# Fitting an antibody to an alanine-rich helical surface

Alanine gives a binder little to hold: its side chain is a lone methyl group, with no charge and no way to form hydrogen bonds. This site, on a transcriptional repressor from Eubacteriales, posed that problem repeatedly, with alanines scattered among serines, larger nonpolar residues and a few charges. The binder was an antibody Fv. All structures and binding outcomes described here were computed, not measured.

Target sequence (possibly a single domain): MQRQTPQRRAILSVVSAASSPLTAEQVYGAVTEAFPHLALTTVYRGLDAYVDAGLVRRSIYDDGVARYEIAAEHRHFLTCTRCKKSVPLSVCPFEQLEEQLVRETGFQISGHKMEFFGLCPDCAERNEREG

Starting Fv: VH: QVQLVQSGAEVKKPGASVKVSCKASGYTFTDYEISWVRQAPGQGLEWMGVISYDGSTNYAQKLQGRVTMTTDTSTSTAYMELRSLRSDDTAVYYCARDLVKLFSVWGQGTTVTVSS VL: DIQMTQSPSSLSASVGDRVTITCRASEDIFPLLSWYQQKPGKAPKLLIYAAEFRITGVPSRFSGSGSGTDFTLTISSLQPEDFATYYCQQSKGNATFGQGTKLEIK

Structure prediction before any mutation:
Amino acid sequence: MQRQTPQRRAILSVVSAASSPLTAEQVYGAVTEAFPHLALTTVYRGLDAYVDAGLVRRSIYDDGVARYEIAAEHRHFLTCTRCKKSVPLSVCPFEQLEEQLVRETGFQISGHKMEFFGLCPDCAERNEREG
Amino acid sequence: QVQLVQSGAEVKKPGASVKVSCKASGYTFTDYEISWVRQAPGQGLEWMGVISYDGSTNYAQKLQGRVTMTTDTSTSTAYMELRSLRSDDTAVYYCARDLVKLFSVWGQGTTVTVSS
Amino acid sequence: DIQMTQSPSSLSASVGDRVTITCRASEDIFPLLSWYQQKPGKAPKLLIYAAEFRITGVPSRFSGSGSGTDFTLTISSLQPEDFATYYCQQSKGNATFGQGTKLEIK
């Protein structure tokens, strides 16, 4: 919560509205419509923070210039231990936990790793019949 | 001084075509897209489509097949052509500077009247 | 396309009044909503983007709020120059506008 300044919310909103990946200068141009004194370095830092958090993806294009877009998926997978089928979760279940950890510890959290393992319904049904 | 200056009013008959120009100045033309928005008399705003500096376009579904948008980066000018005009195409046509669908700067508008 | 419904369609108010205009989207558009002011015979003017961010030079009496599907534009103390039609516009998909709210001062 403390990390979500108005300027950071504006940066994310601009990237979210884009039909195609944006350069940092394009993000800057849009954000400075409301924040005319915002430094370009602040835009880079905000974009980098969102990339580190997995909310924004950075890509280097053929012209050597970085472009930013909403990351298609911040996903965790359920993987069946028997048949190895993987199913994505539609949302990250730990966004609220990360916010709480930031409040409690003061850490800048840059990400997490989590996968779930178990039996898919088909393998679970087969497992019950076998034993 | 960021400006979009449009071509003058047009009077057309049904079935004709119209091509409206939009000349940009005061900013780097290739950093922004151009959207076109029209407004029929007494009505609200209707987005028509967008063109980027590399010529890629996205048109409103209602206008697919009748509209063509182009740019000339050497003159910083965008064009919108609407074909097979009908009386309900009578409107003021605006170009707008577009970054992420923020229409921050608008042309003065071009009145197109379609009548028999 | 995402449909935007404004309310009211028209509104009369006195100078000094607090005025609220609402806009509802047919689906979740996050905060991706802009507000425009249009005076008769003029092009629209962008006031607010991403629900809350006022464009430089827009008076502080204009404010926006909302997220999801429900959004408001508020004018905290109406001035004579605020007579205009106001439009919302979503930017999640292909841009679509609300039908407009005509504000008459009286």

Numbering runs sequentially along each chain, and residues without a heavy-chain or light-chain label belong to the target. Each variant was built from, and compared with, the best design so far, called the baseline.

## 1. Light-chain position 91

The variant with S to A at light-chain position 91 was, as modelled, a stronger binder and became the baseline. This CDR-L3 residue only grazed target A17 before and after, so contacts did not explain the gain. Shedding a hydroxyl may have suited the nonpolar neighbour.

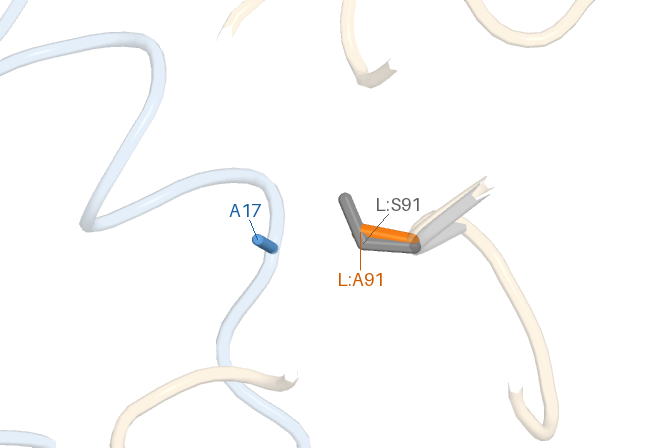
S to A at light-chain position 91 near target A17, with the old side chain gray, the new one orange and the target blue. The close-ups each come from a single predicted structure, whose polar contacts are dashed; the discussion ignores those that don't recur across predictions.

## 2. Light-chain positions 28 and 53

In the light chain, D to E at position 28 with F to M at position 53 was expected to weaken the complex greatly. No reliable pose emerged. Light-chain D28, in CDR-L1, had made no steady contact, whereas light-chain F53, in CDR-L2, had nestled against target P6, R9, A10 and F35. Losing that ring was the likelier cause, though neither mutation was tested alone.

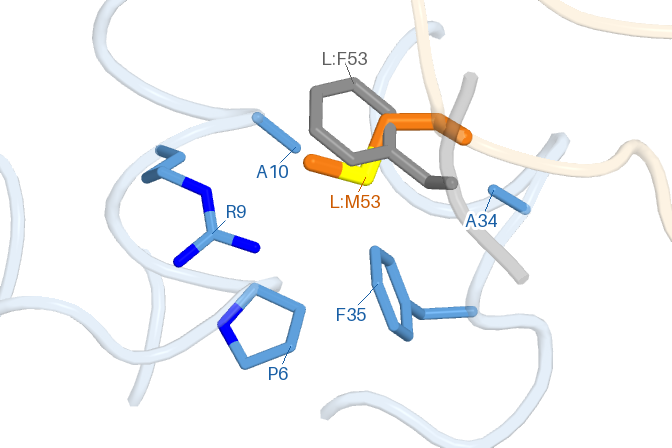
F to M at light-chain position 53, with target P6, R9, A10 and F35.

## 3. Light-chain position 31

P to F at light-chain position 31 probably made a worse binder, according to the prediction. The CDR-L1 proline had just brushed target S13, while phenylalanine lay against S13 and S16. However, heavy-chain K101 lost its hydrogen bond to the A17 backbone, suggesting that the added packing came at a price.

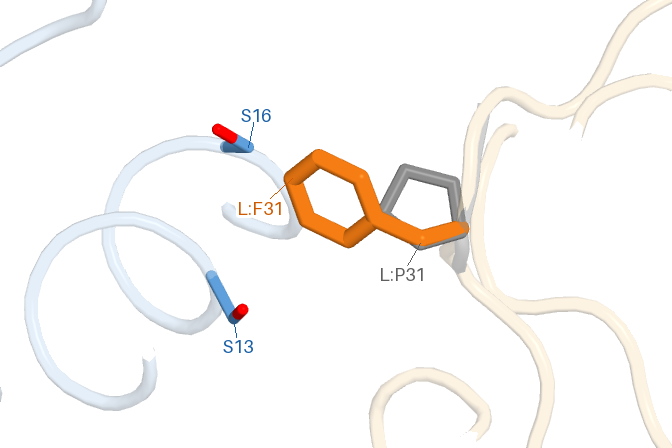
P to F at light-chain position 31, with target S13 and S16.

## 4. Light-chain position 53

With F to I at light-chain position 53, the binder's hold was predicted to loosen. Isoleucine kept target A10 and F35 but no longer reached P6 or R9, and several contacts shifted elsewhere. Being hydrophobic was apparently insufficient on a patch that a broad, flat ring could span.

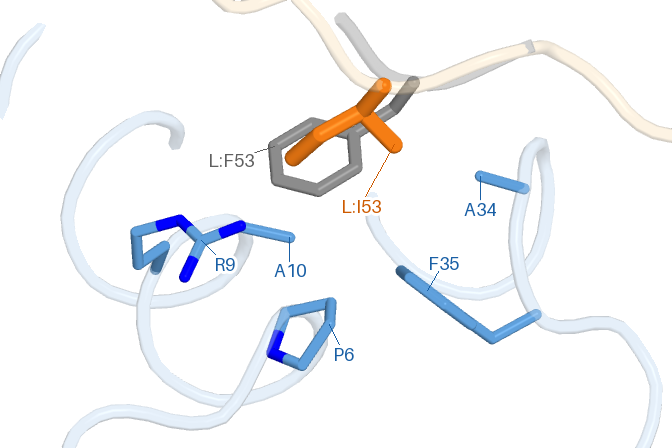
F to I at light-chain position 53, with target P6, R9, A10 and F35.

## 5. Heavy-chain position 101 and light-chain position 54

Taking on K to N at heavy-chain position 101 and R to T at light-chain position 54 brought a large predicted loss of binding. The Fv could not be placed with confidence. The CDR-H3 lysine had hydrogen-bonded to the target A17 backbone, while the CDR-L2 arginine had only skimmed E33 and A34. Asparagine may have been too short to keep that bond, but either mutation could have contributed.

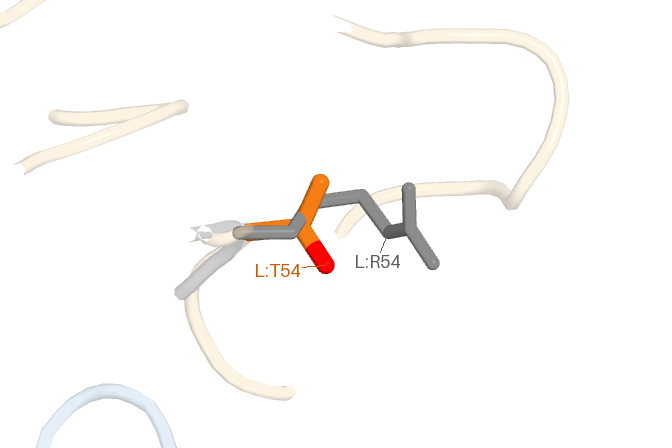
R to T at light-chain position 54, laid onto the baseline pose, with no target residue close enough to draw.

## 6. Light-chain positions 32 and 49

The light-chain pair L to A at position 32 and Y to R at position 49 was a steep computed regression from the baseline, with no dependable pose. The CDR-L1 leucine had covered target S13, S16 and A17. The framework tyrosine had rested on A34 and hydrogen-bonded to the backbone of A30 and V31. Reduced packing and a new charge facing nonpolar residues were both plausible causes.

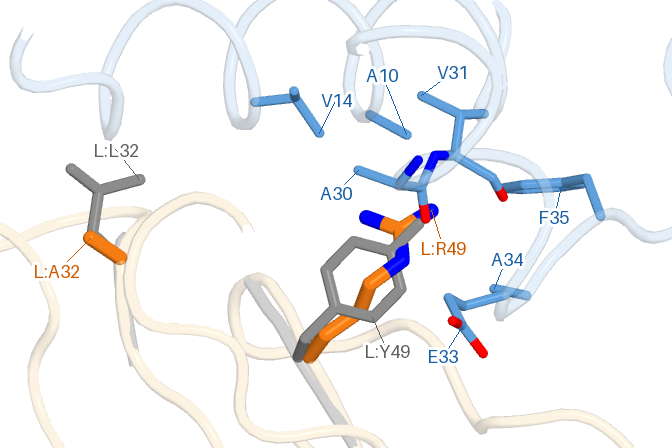
Light-chain L to A at position 32 and Y to R at position 49, laid onto the baseline pose, with target A10, V14, A30, V31 and A34.

## 7. Light-chain position 49

Modelled with the target, the variant with Y to P at light-chain position 49 seemed a far weaker binder. It found no convincing pose. Proline offered neither the ring that had met target A34 nor the hydroxyl, and its constrained backbone may have distorted the framework leading into CDR-L2.

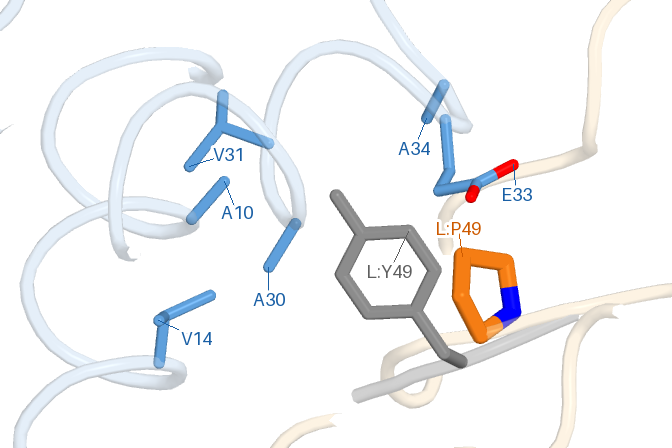
Y to P at light-chain position 49, laid onto the baseline pose, with target A10, A30, V31 and A34.

## 8. Heavy-chain position 101 and light-chain position 56

K to L at heavy-chain position 101 with T to Y at light-chain position 56 was expected to weaken the complex severely, and the pose became uncertain. Leucine's side chain could not replace lysine's hydrogen bond to target A17. The CDR-L2 threonine had bonded twice to the E33 backbone and leaned on P36, an arrangement that bulky tyrosine might have upset. The two effects could not be separated.

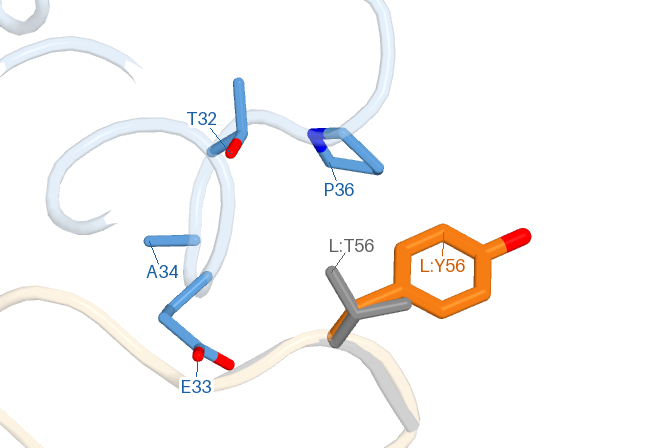
T to Y at light-chain position 56, laid onto the baseline pose, with target T32, E33, A34 and P36.

## 9. Heavy-chain position 104

S to T at heavy-chain position 104 was probably neutral for predicted binding, and was not kept. The CDR-H3 serine had hydrogen-bonded to target E33, whereas threonine, with its extra methyl, packed against it. The two interactions appeared to be a roughly even trade.

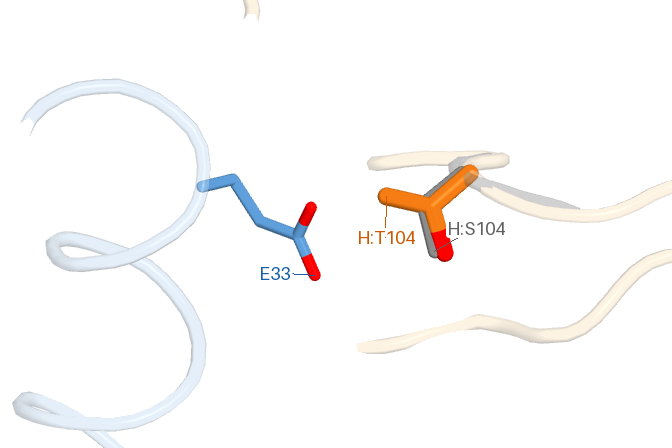
S to T at heavy-chain position 104, with target E33.

## 10. Light-chain positions 52 and 55

With light-chain E to L at position 52 and I to A at position 55, the predicted hold loosened sharply. No trustworthy pose remained. In CDR-L2, the glutamate had formed a salt bridge with target R9, and the isoleucine had pressed against E33. Losing the charge, the bulk or both could have been responsible.

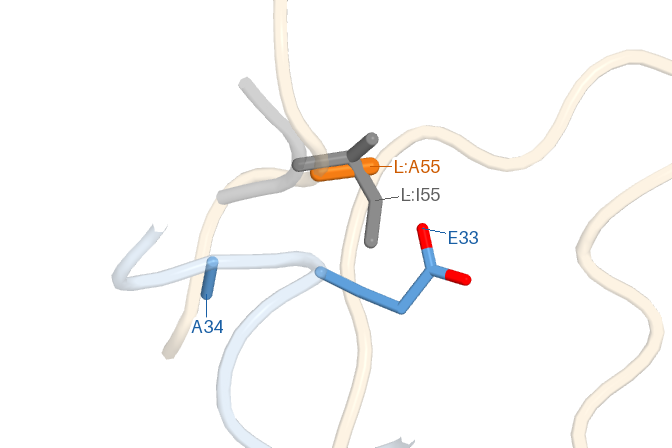
I to A at light-chain position 55, laid onto the baseline pose, with target E33 and A34.

## 11. Heavy-chain position 104

Adopting S to H at heavy-chain position 104 resulted in a predicted loss of binding. Histidine both hydrogen-bonded to target E33 and packed against it, but heavy-chain L99 lost contact with A30, and light-chain Y49 lost its bond to V31. The larger ring may have nudged the surrounding interface out of place.

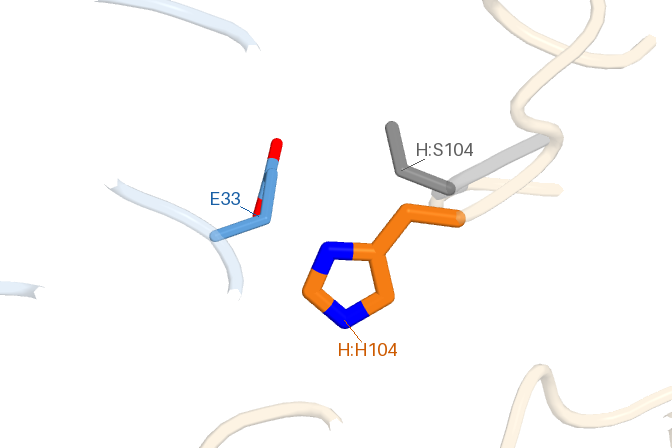
S to H at heavy-chain position 104, with target E33.

## 12. Heavy-chain position 100 and light-chain position 31

V to A at heavy-chain position 100 with P to F at light-chain position 31 was a computed improvement on the baseline, and both were carried forward. In CDR-H3, alanine retained valine's contacts with target V14, A17 and A18 but gave up L22. The phenylalanine made no steady contact here. Heavy-chain D31 gained a backbone hydrogen bond to Q26, while heavy-chain S104 lost its bond to E33 and light-chain L32 its packing against A17.

The phenylalanine alone had been unfavorable in variant 3, so the smaller alanine may have let the Fv settle differently. That alanine was never tested by itself.

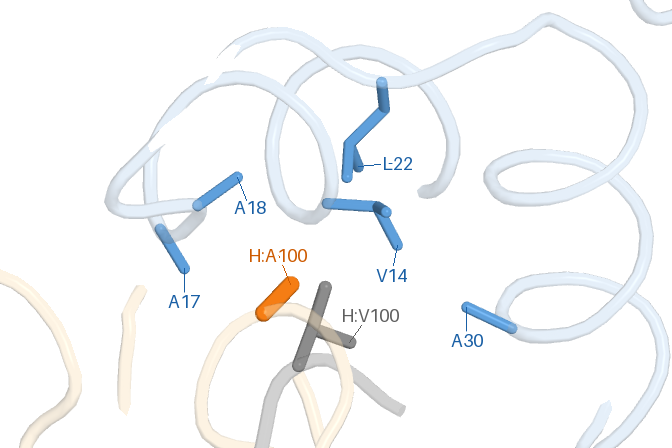
V to A at heavy-chain position 100, with target V14, A17, A18, L22 and A30.

## 13. Heavy-chain positions 52 and 104

The heavy-chain variant with S to E at position 52 and S to T at position 104 was modelled as a much weaker binder. In CDR-H2, glutamate just reached target S20, where serine had made no steady contact. Threonine turned a faint touch on E33 into packing. Its earlier neutrality cast suspicion on the new charge, but these contacts did not explain so large a drop.

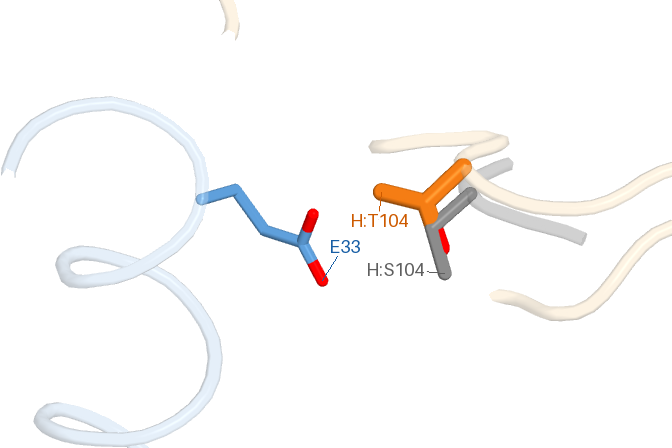
S to T at heavy-chain position 104, beside target E33.

## 14. Light-chain position 91

A to P at light-chain position 91 was expected to weaken the complex markedly. Proline sat more firmly against target A17, and light-chain Y49 picked up A10, but heavy-chain K101 lost its bond to the A17 backbone. As in variant 3, extra packing may have displaced a more valuable polar contact.

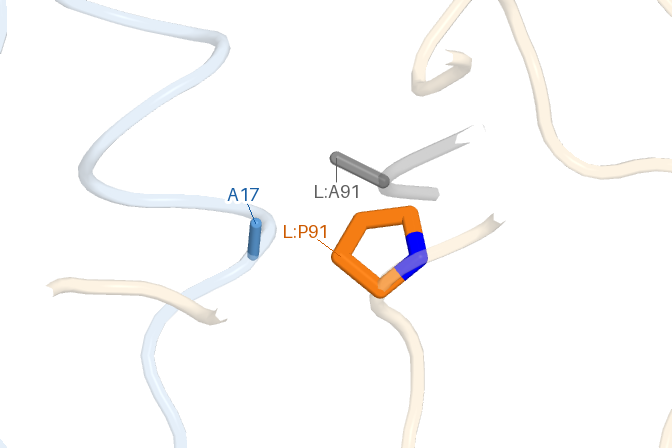
A to P at light-chain position 91, with target A17.

## 15. Heavy-chain position 104 and light-chain position 49

S to T at heavy-chain position 104 with Y to F at light-chain position 49 probably gave a better binder, as modelled, and became the baseline. Threonine again packed against target E33. Phenylalanine gave up tyrosine's hydrogen bond to V31, kept A34 and added A10. The hydroxyl was apparently dispensable here, and a plain ring may have suited the two alanines, although the gain belonged to the pair of mutations.

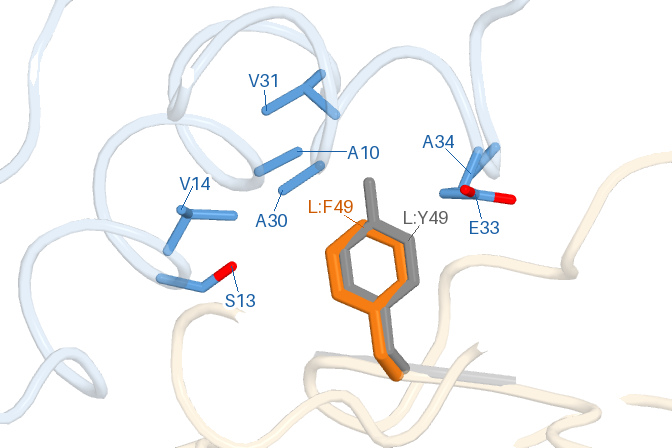
Y to F at light-chain position 49, with target A10, V14, V31 and A34.

## 16. Heavy-chain position 102 and light-chain position 54

With L to F at heavy-chain position 102 and R to Q at light-chain position 54, the hold was predicted to slacken. The CDR-H3 leucine had grazed target V14 and A30, while phenylalanine packed against V14. Glutamine kept arginine's faint contact with A34 but not E33, and light-chain L32 regained A17. These shifts offered no clear explanation.

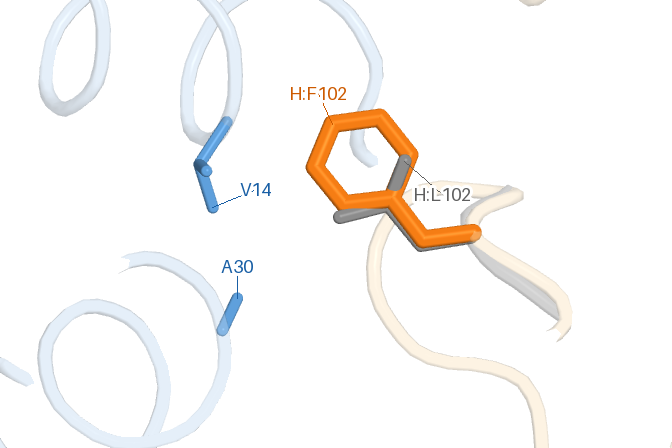
L to F at heavy-chain position 102, with target V14 and A30.

## What this target wanted

Variant 15 was the best overall, predicted to bind far better than the starting Fv. Its new residues were heavy-chain A100 and T104, and light-chain F31, F49 and A91. In this model, light-chain F31 rested against target S13.

Final Fv: VH: QVQLVQSGAEVKKPGASVKVSCKASGYTFTDYEISWVRQAPGQGLEWMGVISYDGSTNYAQKLQGRVTMTTDTSTSTAYMELRSLRSDDTAVYYCARDLAKLFTVWGQGTTVTVSS VL: DIQMTQSPSSLSASVGDRVTITCRASEDIFFLLSWYQQKPGKAPKLLIFAAEFRITGVPSRFSGSGSGTDFTLTISSLQPEDFATYYCQQAKGNATFGQGTKLEIK

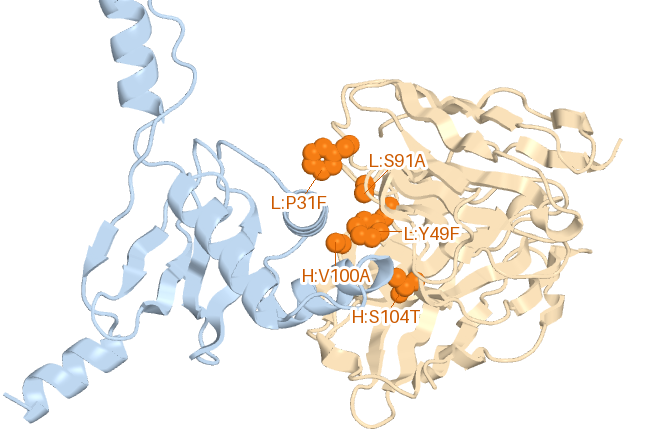
The final complex, with the target pale blue, the binder pale orange and side chains that differ from the start as orange spheres.

The predictions favored aromatic rings over the target's nonpolar patches: light-chain F53 across P6, R9, A10 and F35, and light-chain F49 on A10 and A34. Near A17 they favored small side chains, with alanine at light-chain position 91 and, alongside light-chain F31, at heavy-chain position 100. Heavy-chain L99 and light-chain L32 and I55 supplied further nonpolar packing.

The favored design also kept its polar anchors, though none was tested alone. Salt bridges joined heavy-chain R97 to target E33 and light-chain E52 to target R9. Heavy-chain K101 and light-chain T56 hydrogen-bonded to the target backbone at A17 and E33, respectively.

The predictions argued against proline at light-chain positions 49 and 91, and preferred serine or threonine to histidine at heavy-chain position 104. They also disfavored added bulk wherever its new contacts came at the expense of the hydrogen bond to target A17.